# Side-chain substitutions in a minibinder for a Stappiaceae tail terminator

The target is a tail terminator from Stappiaceae.

Target sequence: MAHIRTQVRDAVEAALKGLPSTAERVFVTRTYPLEHKRLPALLIYILDEQSQPAEMGPGRDIERQMSITVEAIADGRGFDDELDQIAVEVEGALAGSHYLNGLVKELYLQSSNLNLATGRDRGEKRTGVLTLSFTVLAVTPEADPQTAH

Starting binder: SNHFRIPISEEMSFEEVKQALREFLREAKRLRALYPGNPEVVKDADELIEVAENWLDLLEQLAESQFSKPIQYFALHFSQAALKDIQEKIDAAQ

Folding the sequences together gives this model.
């Protein structure tokens, strides 16, 4: 059985594969594209976890707040509209996942950040990265971090 | 044949990532110029040139803190894989 962090990452990946804009171009840490040379793409990673006991005493649960990041990369004409459409698809898929099929207690968008680059020749924007940060709350027994409550 | 390749590491600095992308761009342009009569090579090289120029524009216009390490690492691996595919198409045509 995998640690709850791995289960959450895998569930997010599963929820986001097959979306209309990015198809199967969904990459988790260290699975970068050896065979895929197309955009747009999604990158999924966990930045950090903040944990605290849910109660005091033996046999307690640990509340785990995780920051899950989904980054989208697009380029070419219309990349900015494409990134906005990707945001619709990603946000809708995660909200519609019913807390990653009950794996977590909370899942919500914490922030969105769009970084655009201007084409130097004509001042037109040619590429962008959309960074969506989600907060996830998972609860596990202190002695059994692979078990979601 | 000797395929162009850059060692990619998660320990690369922001400036080293940009320099590597410039090297990928230079090589894509070189291969395009060497095989102008091969339409698959020209098409694939033009696509890589466009993407690499776009990433360099992004990296040069944003502060390092605005550009995640996963994105930087992705850009390098994407570029190397695309270049490898071009080189394999050249080898297959010979």
């Amino acid at each position: 059985m995998a640690h709850i962090r791995t289960q959450v990452r895998d569930a997010v990946e599963a929820a986001l594969k097959g979306l209309p804009s990015t198809a199967e171009r969904v990459f988790v840490t260290r699975t970068y594209p050896l065979e895929h040379k197309r955009l747009p793409a999604l990158l999924i990673y966990i930045l950090d976890e903040q944990s605290q006991p849910a109660e005091m005493g033996p046999g307690r649960d640990i509340e785990r707040q995780m920051s899950i990041t989904v980054e989208a990369i697009a380029d070419g004409r219309g990349f900015d509209d494409e990134l906005d459409q990707i945001a619709v698809e990603v946000e809708g898929a995660l909200a519609g996942s019913h807390y990653l099929n009950g794996l977590v207690k909370e899942l919500y968008l914490q922030s969105s950040n769009l970084n655009l680059a201007t084409g130097r020749d004509r001042g037109e924007k040619r590429t962008g990265v959309l960074t969506l940060s989600f907060t996830v709350l998972a609860v596990t027994p202190e002695a059994d971090p692979q078990t979601a409550h | 044949s000797n395929h162009f390749r850059i060692p990619i590491s998660e320990e690369m600095s922001f400036e080293e990532v940009k320099q590597a992308l410039r090297e990928f761009l230079r090589e894509a342009k070189r291969l395009r110029a060497l095989y102008p009569g091969n339409p698959e090579v020209v098409k694939d090289a033009d696509e890589l040139i466009e993407v690499a120029e776009n990433w360099l524009d992004l990296l040069e216009q944003l502060a390092e803190s605005q550009f995640s390490k996963p994105i930087q690492y992705f850009a390098l691996h994407f570029s190397q894989a695309a270049l490898k595919d071009i080189q394999e198409k050249i080898d297959a045509a010979q």

All structures and outcomes described here are computed predictions, and none has been measured in the laboratory.

## 1. F74L

The substitution F74L, in helix 3 of the binder, is predicted to impair binding severely. Phe74 nestles among the target's Phe27, Pro33, Leu39, Ala41, Leu43 and Ile73, whereas the leucine variant cannot be placed reliably on the target. The smaller side chain probably underfills this hydrophobic patch. The starting design remains the current lead.

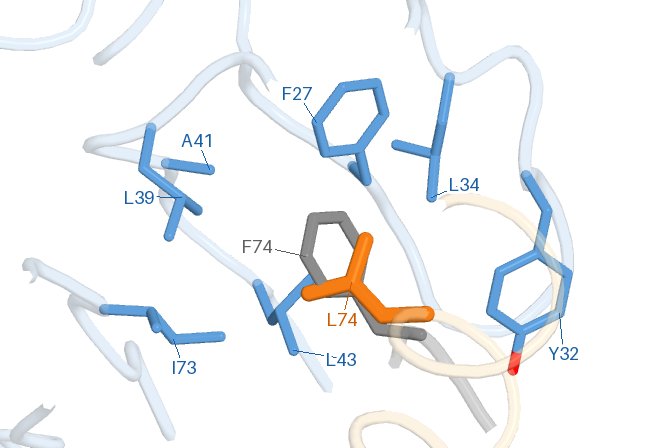
F74L beside target Phe27, Tyr32, Leu34, Leu39, Ala41, Leu43 and Ile73, with the old side chain gray, the new one orange and target residues blue. Here and below, any dashes link polar atoms that lie close in one sampled model; the discussion ignores those that don't recur across predictions.

## 2. E53Q and Y73M

With E53Q and Y73M, the design comes out ahead in the prediction and becomes the current lead. Position 53, in helix 2, makes no lasting contact before or after. In helix 3, methionine lies against target Tyr32 as tyrosine did, so the contacts leave the gain unexplained.

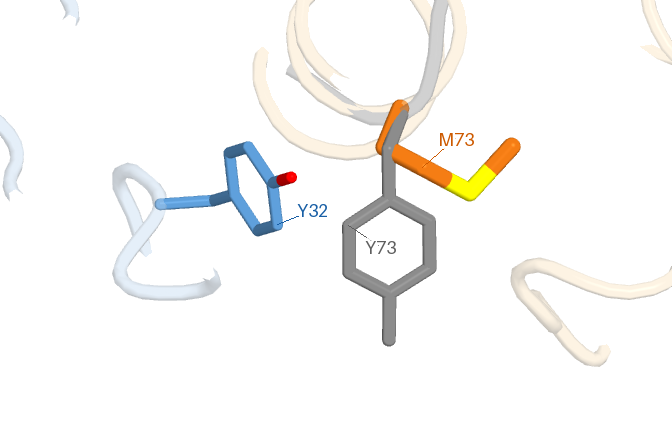
Y73M beside target Tyr32.

## 3. S68Y and F78Y

Together, S68Y and F78Y are expected to hurt. In the loop before helix 3, Ser68 hydrogen-bonds to target Tyr45 and Glu71; tyrosine exchanges these bonds for packing against Tyr45 and Leu47. In helix 3, Tyr78 leaves target Lys37 and bonds to the His36 backbone. Binder Gln66 also loses its backbone bond to target Asn115, so a disturbed loop may contribute.

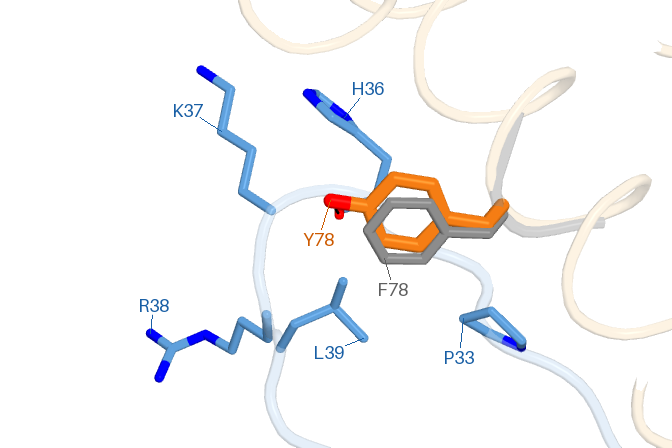
F78Y with target Pro33 and His36 through Leu39.

## 4. V51T

V51T is predicted to be neutral and is not kept. Neither valine nor the similarly sized threonine engages the target from this helix 2 position. Binder Gln61 loses a hydrogen bond to target Thr118 at no evident cost.

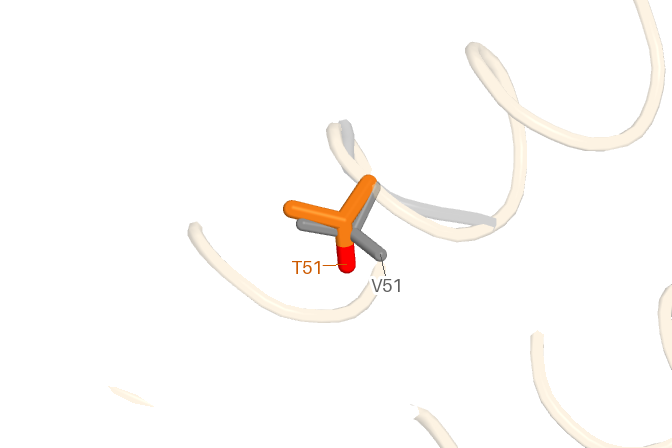
V51T, with no target residue near enough to draw.

## 5. E10W and F74W

The design bearing E10W and F74W is far inferior by the score. Loop residue 10 trades a salt bridge with target Arg30 for contact with Tyr32, while Trp74 keeps the phenylalanine's partners except Tyr32. The lost charge pair, an oversized ring in the hydrophobic patch, or both could be responsible.

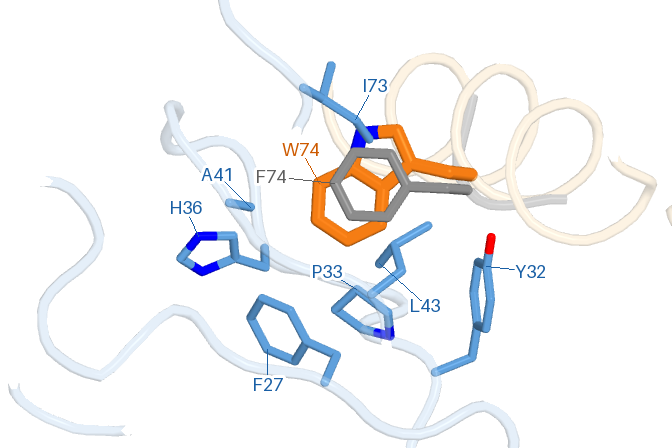
F74W among target Phe27, Tyr32, Pro33, His36, Ala41, Leu43 and Ile73.

## 6. E47M and S68D

Combining E47M with S68D is predicted to be strongly deleterious, and no dependable bound arrangement emerges. In the current lead, Glu47 of helix 2 has no stable partner, but Ser68 bonds to target Tyr45 and Glu71. Aspartate would bring a negative charge next to that glutamate, a plausible source of repulsion.

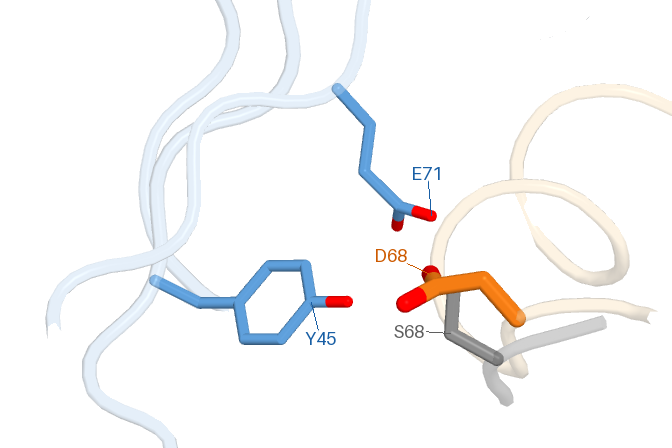
S68D laid onto the earlier design's pose, beside target Tyr45 and Glu71.

## 7. L58Y and L62D

L58Y with L62D comes out behind in the prediction. Leu58, in helix 2, rests on the target's strands at Leu116, Ala117 and Thr127, whereas tyrosine reaches Asn115 and Ala117. Aspartate at loop position 62 gives up leucine's contact with target Asn115, and binder Gln66 loses its hydrogen bonds there, suggesting a looser hold on this strand.

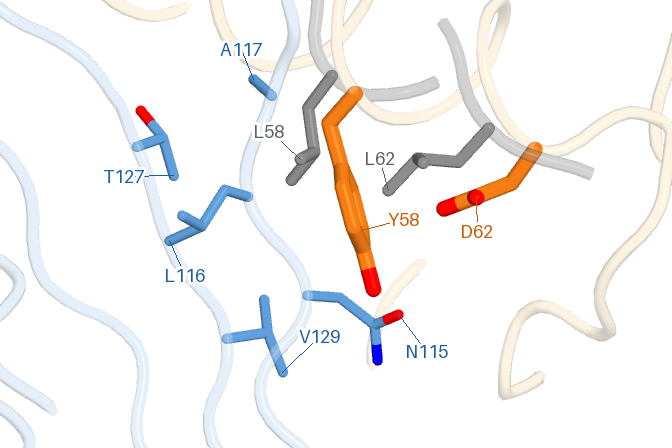
L58Y and L62D with target Asn115, Leu116, Ala117, Thr127 and Val129.

## 8. E50K and F78Y

The pair E50K and F78Y is predicted to impair binding. Position 50, in helix 2, has no persistent partner with either charge. Tyr78 retains target Pro33 and Leu39, packs against His36 instead of Lys37, and bonds to the Lys37 backbone. As in design 3, a new hydrogen bond does not ensure a gain, although the charge reversal may share the blame.

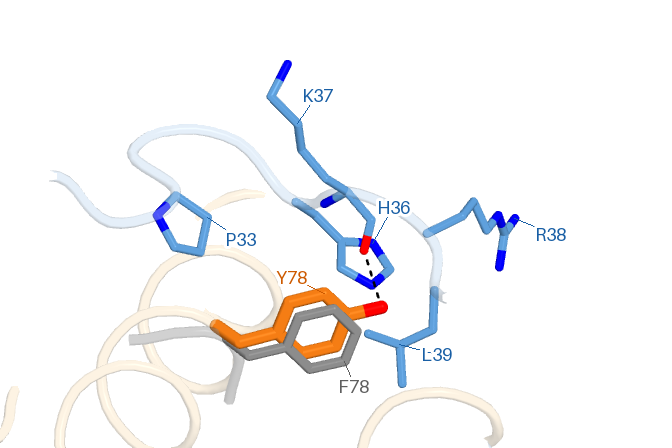
F78Y beside target Pro33 and His36 through Leu39.

## 9. L58Y and Q66T

Introducing L58Y and Q66T is expected to hurt badly. Tyr58 keeps leucine's partners and adds target Asn115 and Val129. However, Thr66 only grazes Asn115, where glutamine made hydrogen bonds, and binder Leu62 loses touch with it too. Broader packing apparently cannot make up for a detached loop.

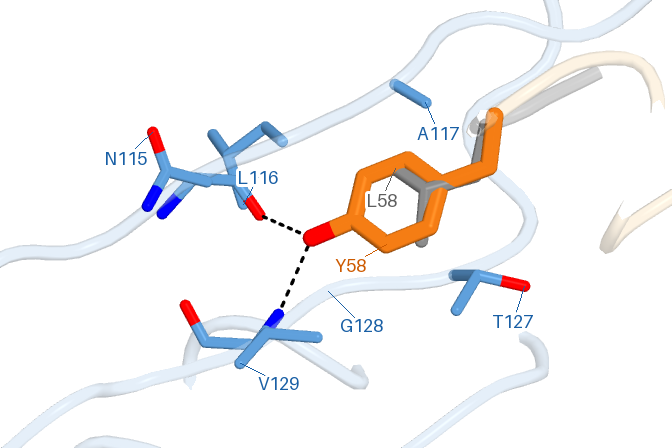
L58Y with target Asn115 through Ala117 and Thr127 through Val129.

## 10. N54H and F78E

N54H and F78E put the design far behind in the prediction. His54, in helix 2, bonds to target Asp75. Glu78 forms a salt bridge with target Arg38 but abandons Pro33, Lys37 and Leu39. The binder shifts, and its Glu10 parts from target Arg30. A charge pair seems a poor replacement for aromatic packing here, though neither substitution is tested alone.

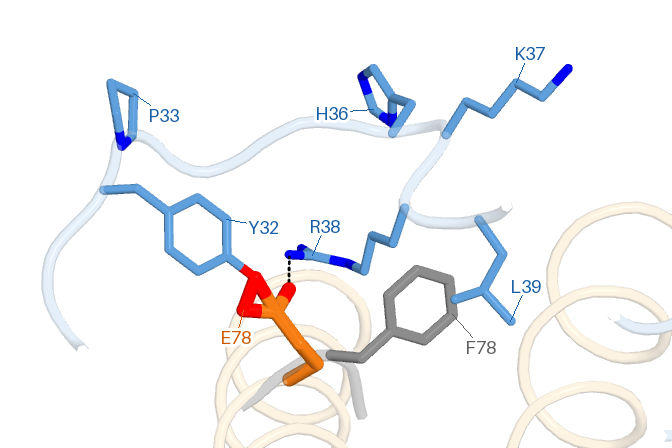
F78E with target Tyr32, Pro33 and His36 through Leu39.

## 11. P70A and D85R

P70A plus D85R, both in helix 3, is predicted to be highly deleterious and yields no trustworthy complex. In the current lead, Pro70 leans on target Tyr45, while Asp85 has no regular partner. Alanine may sacrifice packing and rigidity, and arginine may be repelled by the target loop bearing Lys37 and Arg38.

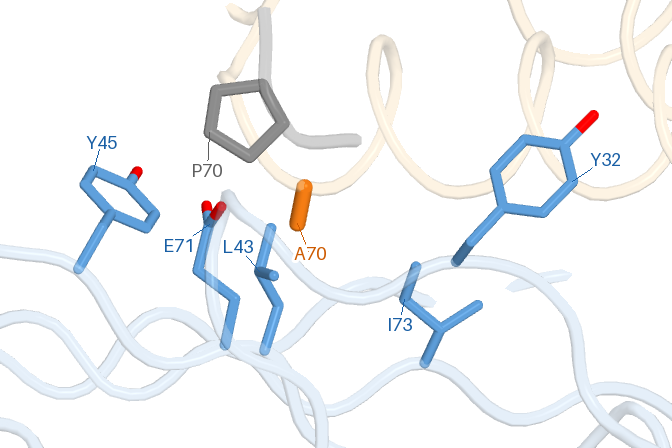
P70A with target Tyr32, Leu43, Tyr45, Glu71 and Ile73.

## 12. F67I

F67I is predicted to improve binding and joins E53Q and Y73M in the current lead. Neither side chain at this loop position touches the target consistently. Binder Asn54, however, gains a hydrogen bond to target Asp75 and contact with Thr127, so the benefit may come indirectly from the seating of helix 2.

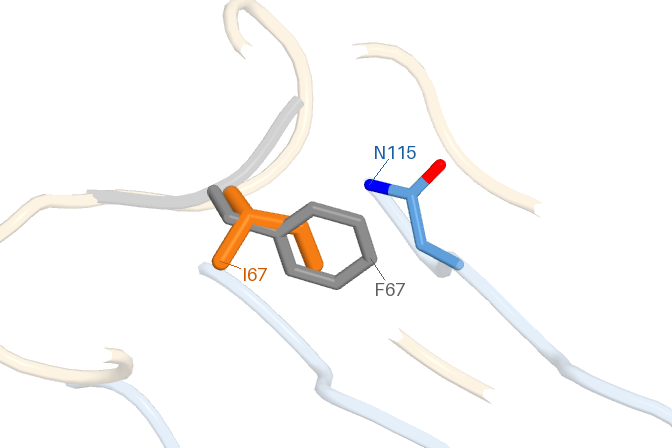
F67I near target Asn115.

## 13. Q66S and I71F

The design with Q66S and I71F comes out level in the prediction and is set aside. Ser66 preserves the backbone hydrogen bond to target Asn115, though the side-chain bond disappears. In helix 3, Phe71 keeps target Ile73 and Val129 but loses Leu43 and Glu71. A new contact between binder Trp55 and target Leu39 may compensate.

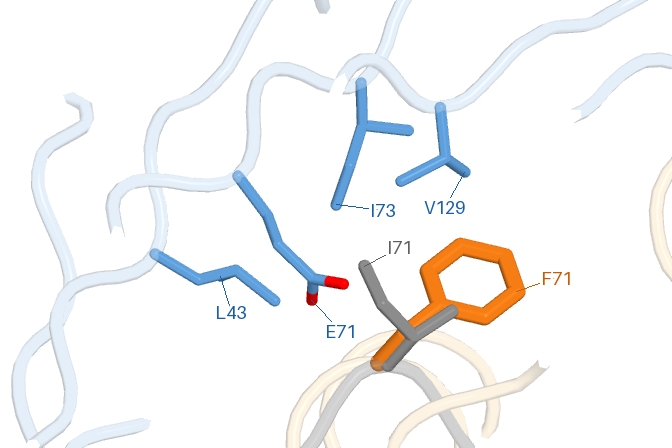
I71F with target Leu43, Glu71, Ile73 and Val129.

## 14. W55F and L62N

W55F and L62N together are expected to help, and both enter the current lead. In helix 2, the smaller ring still meets target Ile73. Asn62 replaces packing against target Asn115 with a hydrogen bond to the Leu116 backbone. A neutral amide suits exposed strand backbone, and aspartate made no such bond in design 7, but the credit cannot be divided between the substitutions.

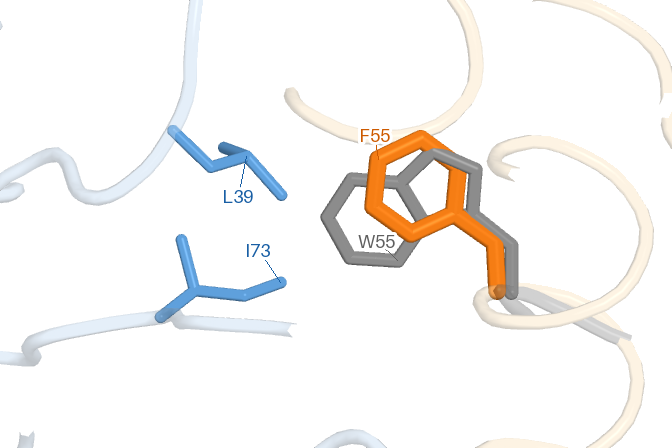
W55F beside target Leu39 and Ile73.

## 15. L58M and Q61H

By the score, the design with L58M and Q61H is inferior. Met58 keeps target Ala117 but exchanges Leu116 and Thr127 for Val129. His61, a helical turn away, loses glutamine's contact with target Ala117 and its bond to the Thr118 backbone. Binder Asn54, Phe55 and Glu60 also lose contacts, suggesting that helix 2 sits less snugly.

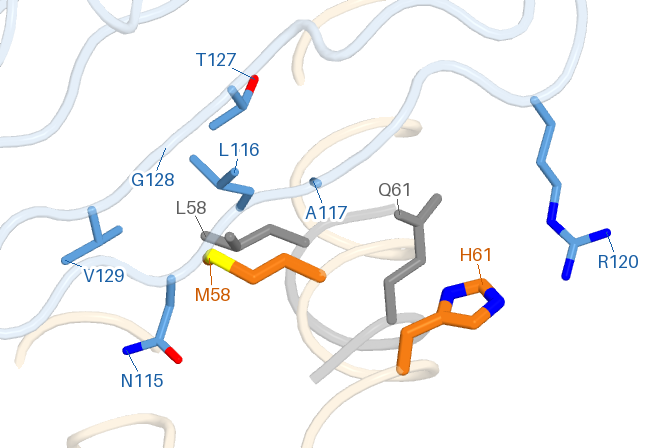
L58M and Q61H with target Asn115 through Ala117, Arg120 and Thr127 through Val129.

## 16. F78L

On its own, F78L is predicted to be deleterious. Leucine still meets target Pro33, Arg38 and Leu39, but touches His36 in place of Lys37. A new bond from binder Glu47 to target His36 does not rescue it. A flat, nonpolar ring probably fits this loop best, consistent with the tyrosine and glutamate designs.

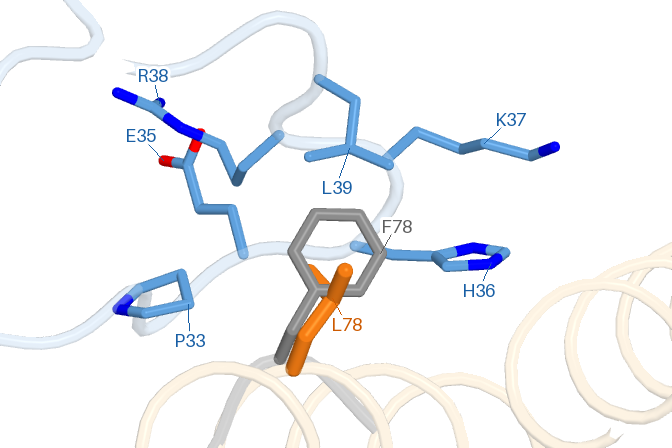
F78L with target Pro33 and Glu35 through Leu39.

## 17. D85A

D85A is expected to make little difference, and the current lead stands. Asp85 lies against target His36 and bonds to its backbone, whereas alanine merely brushes it. This peripheral interaction appears dispensable.

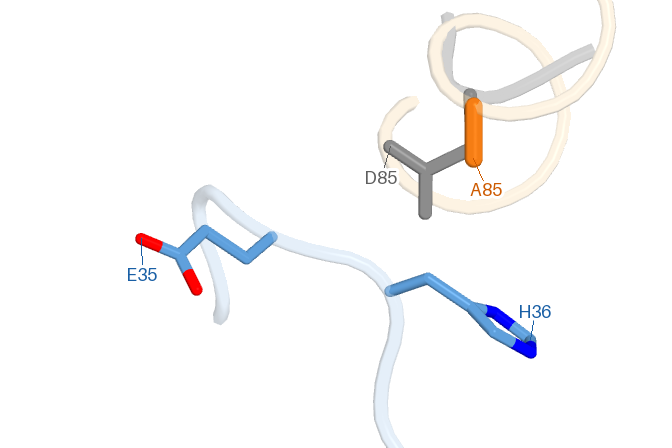
D85A beside target Glu35 and His36.

## What the target asks of a binder

Design 14 is the best overall. It carries E53Q, W55F, L62N, F67I and Y73M, has a confidently modelled interface, and is predicted to bind far better than the starting design.

Final sequence: SNHFRIPISEEMSFEEVKQALREFLREAKRLRALYPGNPEVVKDADELIEVAQNFLDLLEQNAESQISKPIQMFALHFSQAALKDIQEKIDAAQ

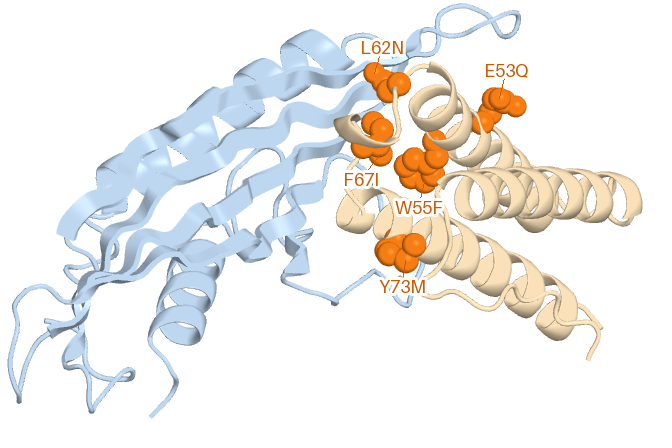
The final complex, with the target pale blue, the binder pale orange and side chains that differ from the start as orange spheres.

The predictions most clearly favor phenylalanine at binder positions 74 and 78, the first on the hydrophobic patch around target Phe27, Leu43 and Ile73, the second against the loop from Pro33 to Leu39. Leucine falls short at both. Binder Pro70, Ile71 and Met73 extend this nonpolar face.

Paired substitutions give less certain guidance along the target's strands. There the predictions favor binder Phe55 and Leu58 for packing, neutral hydrogen-bonding residues at 61, 62 and 66 facing target Asn115 through Thr118, and a small hydroxyl side chain at 68 beside target Glu71. Around this core, binder Glu10, Glu50, Asp57 and Glu60 form salt bridges with the target's Arg30, Lys125 and Arg120.

Designs fare worse in the predictions when they include larger rings at 58, 68 or 74, tyrosine at 78, or acidic residues at 62, 68 or 78. An added polar contact is no reason to give up close hydrophobic packing.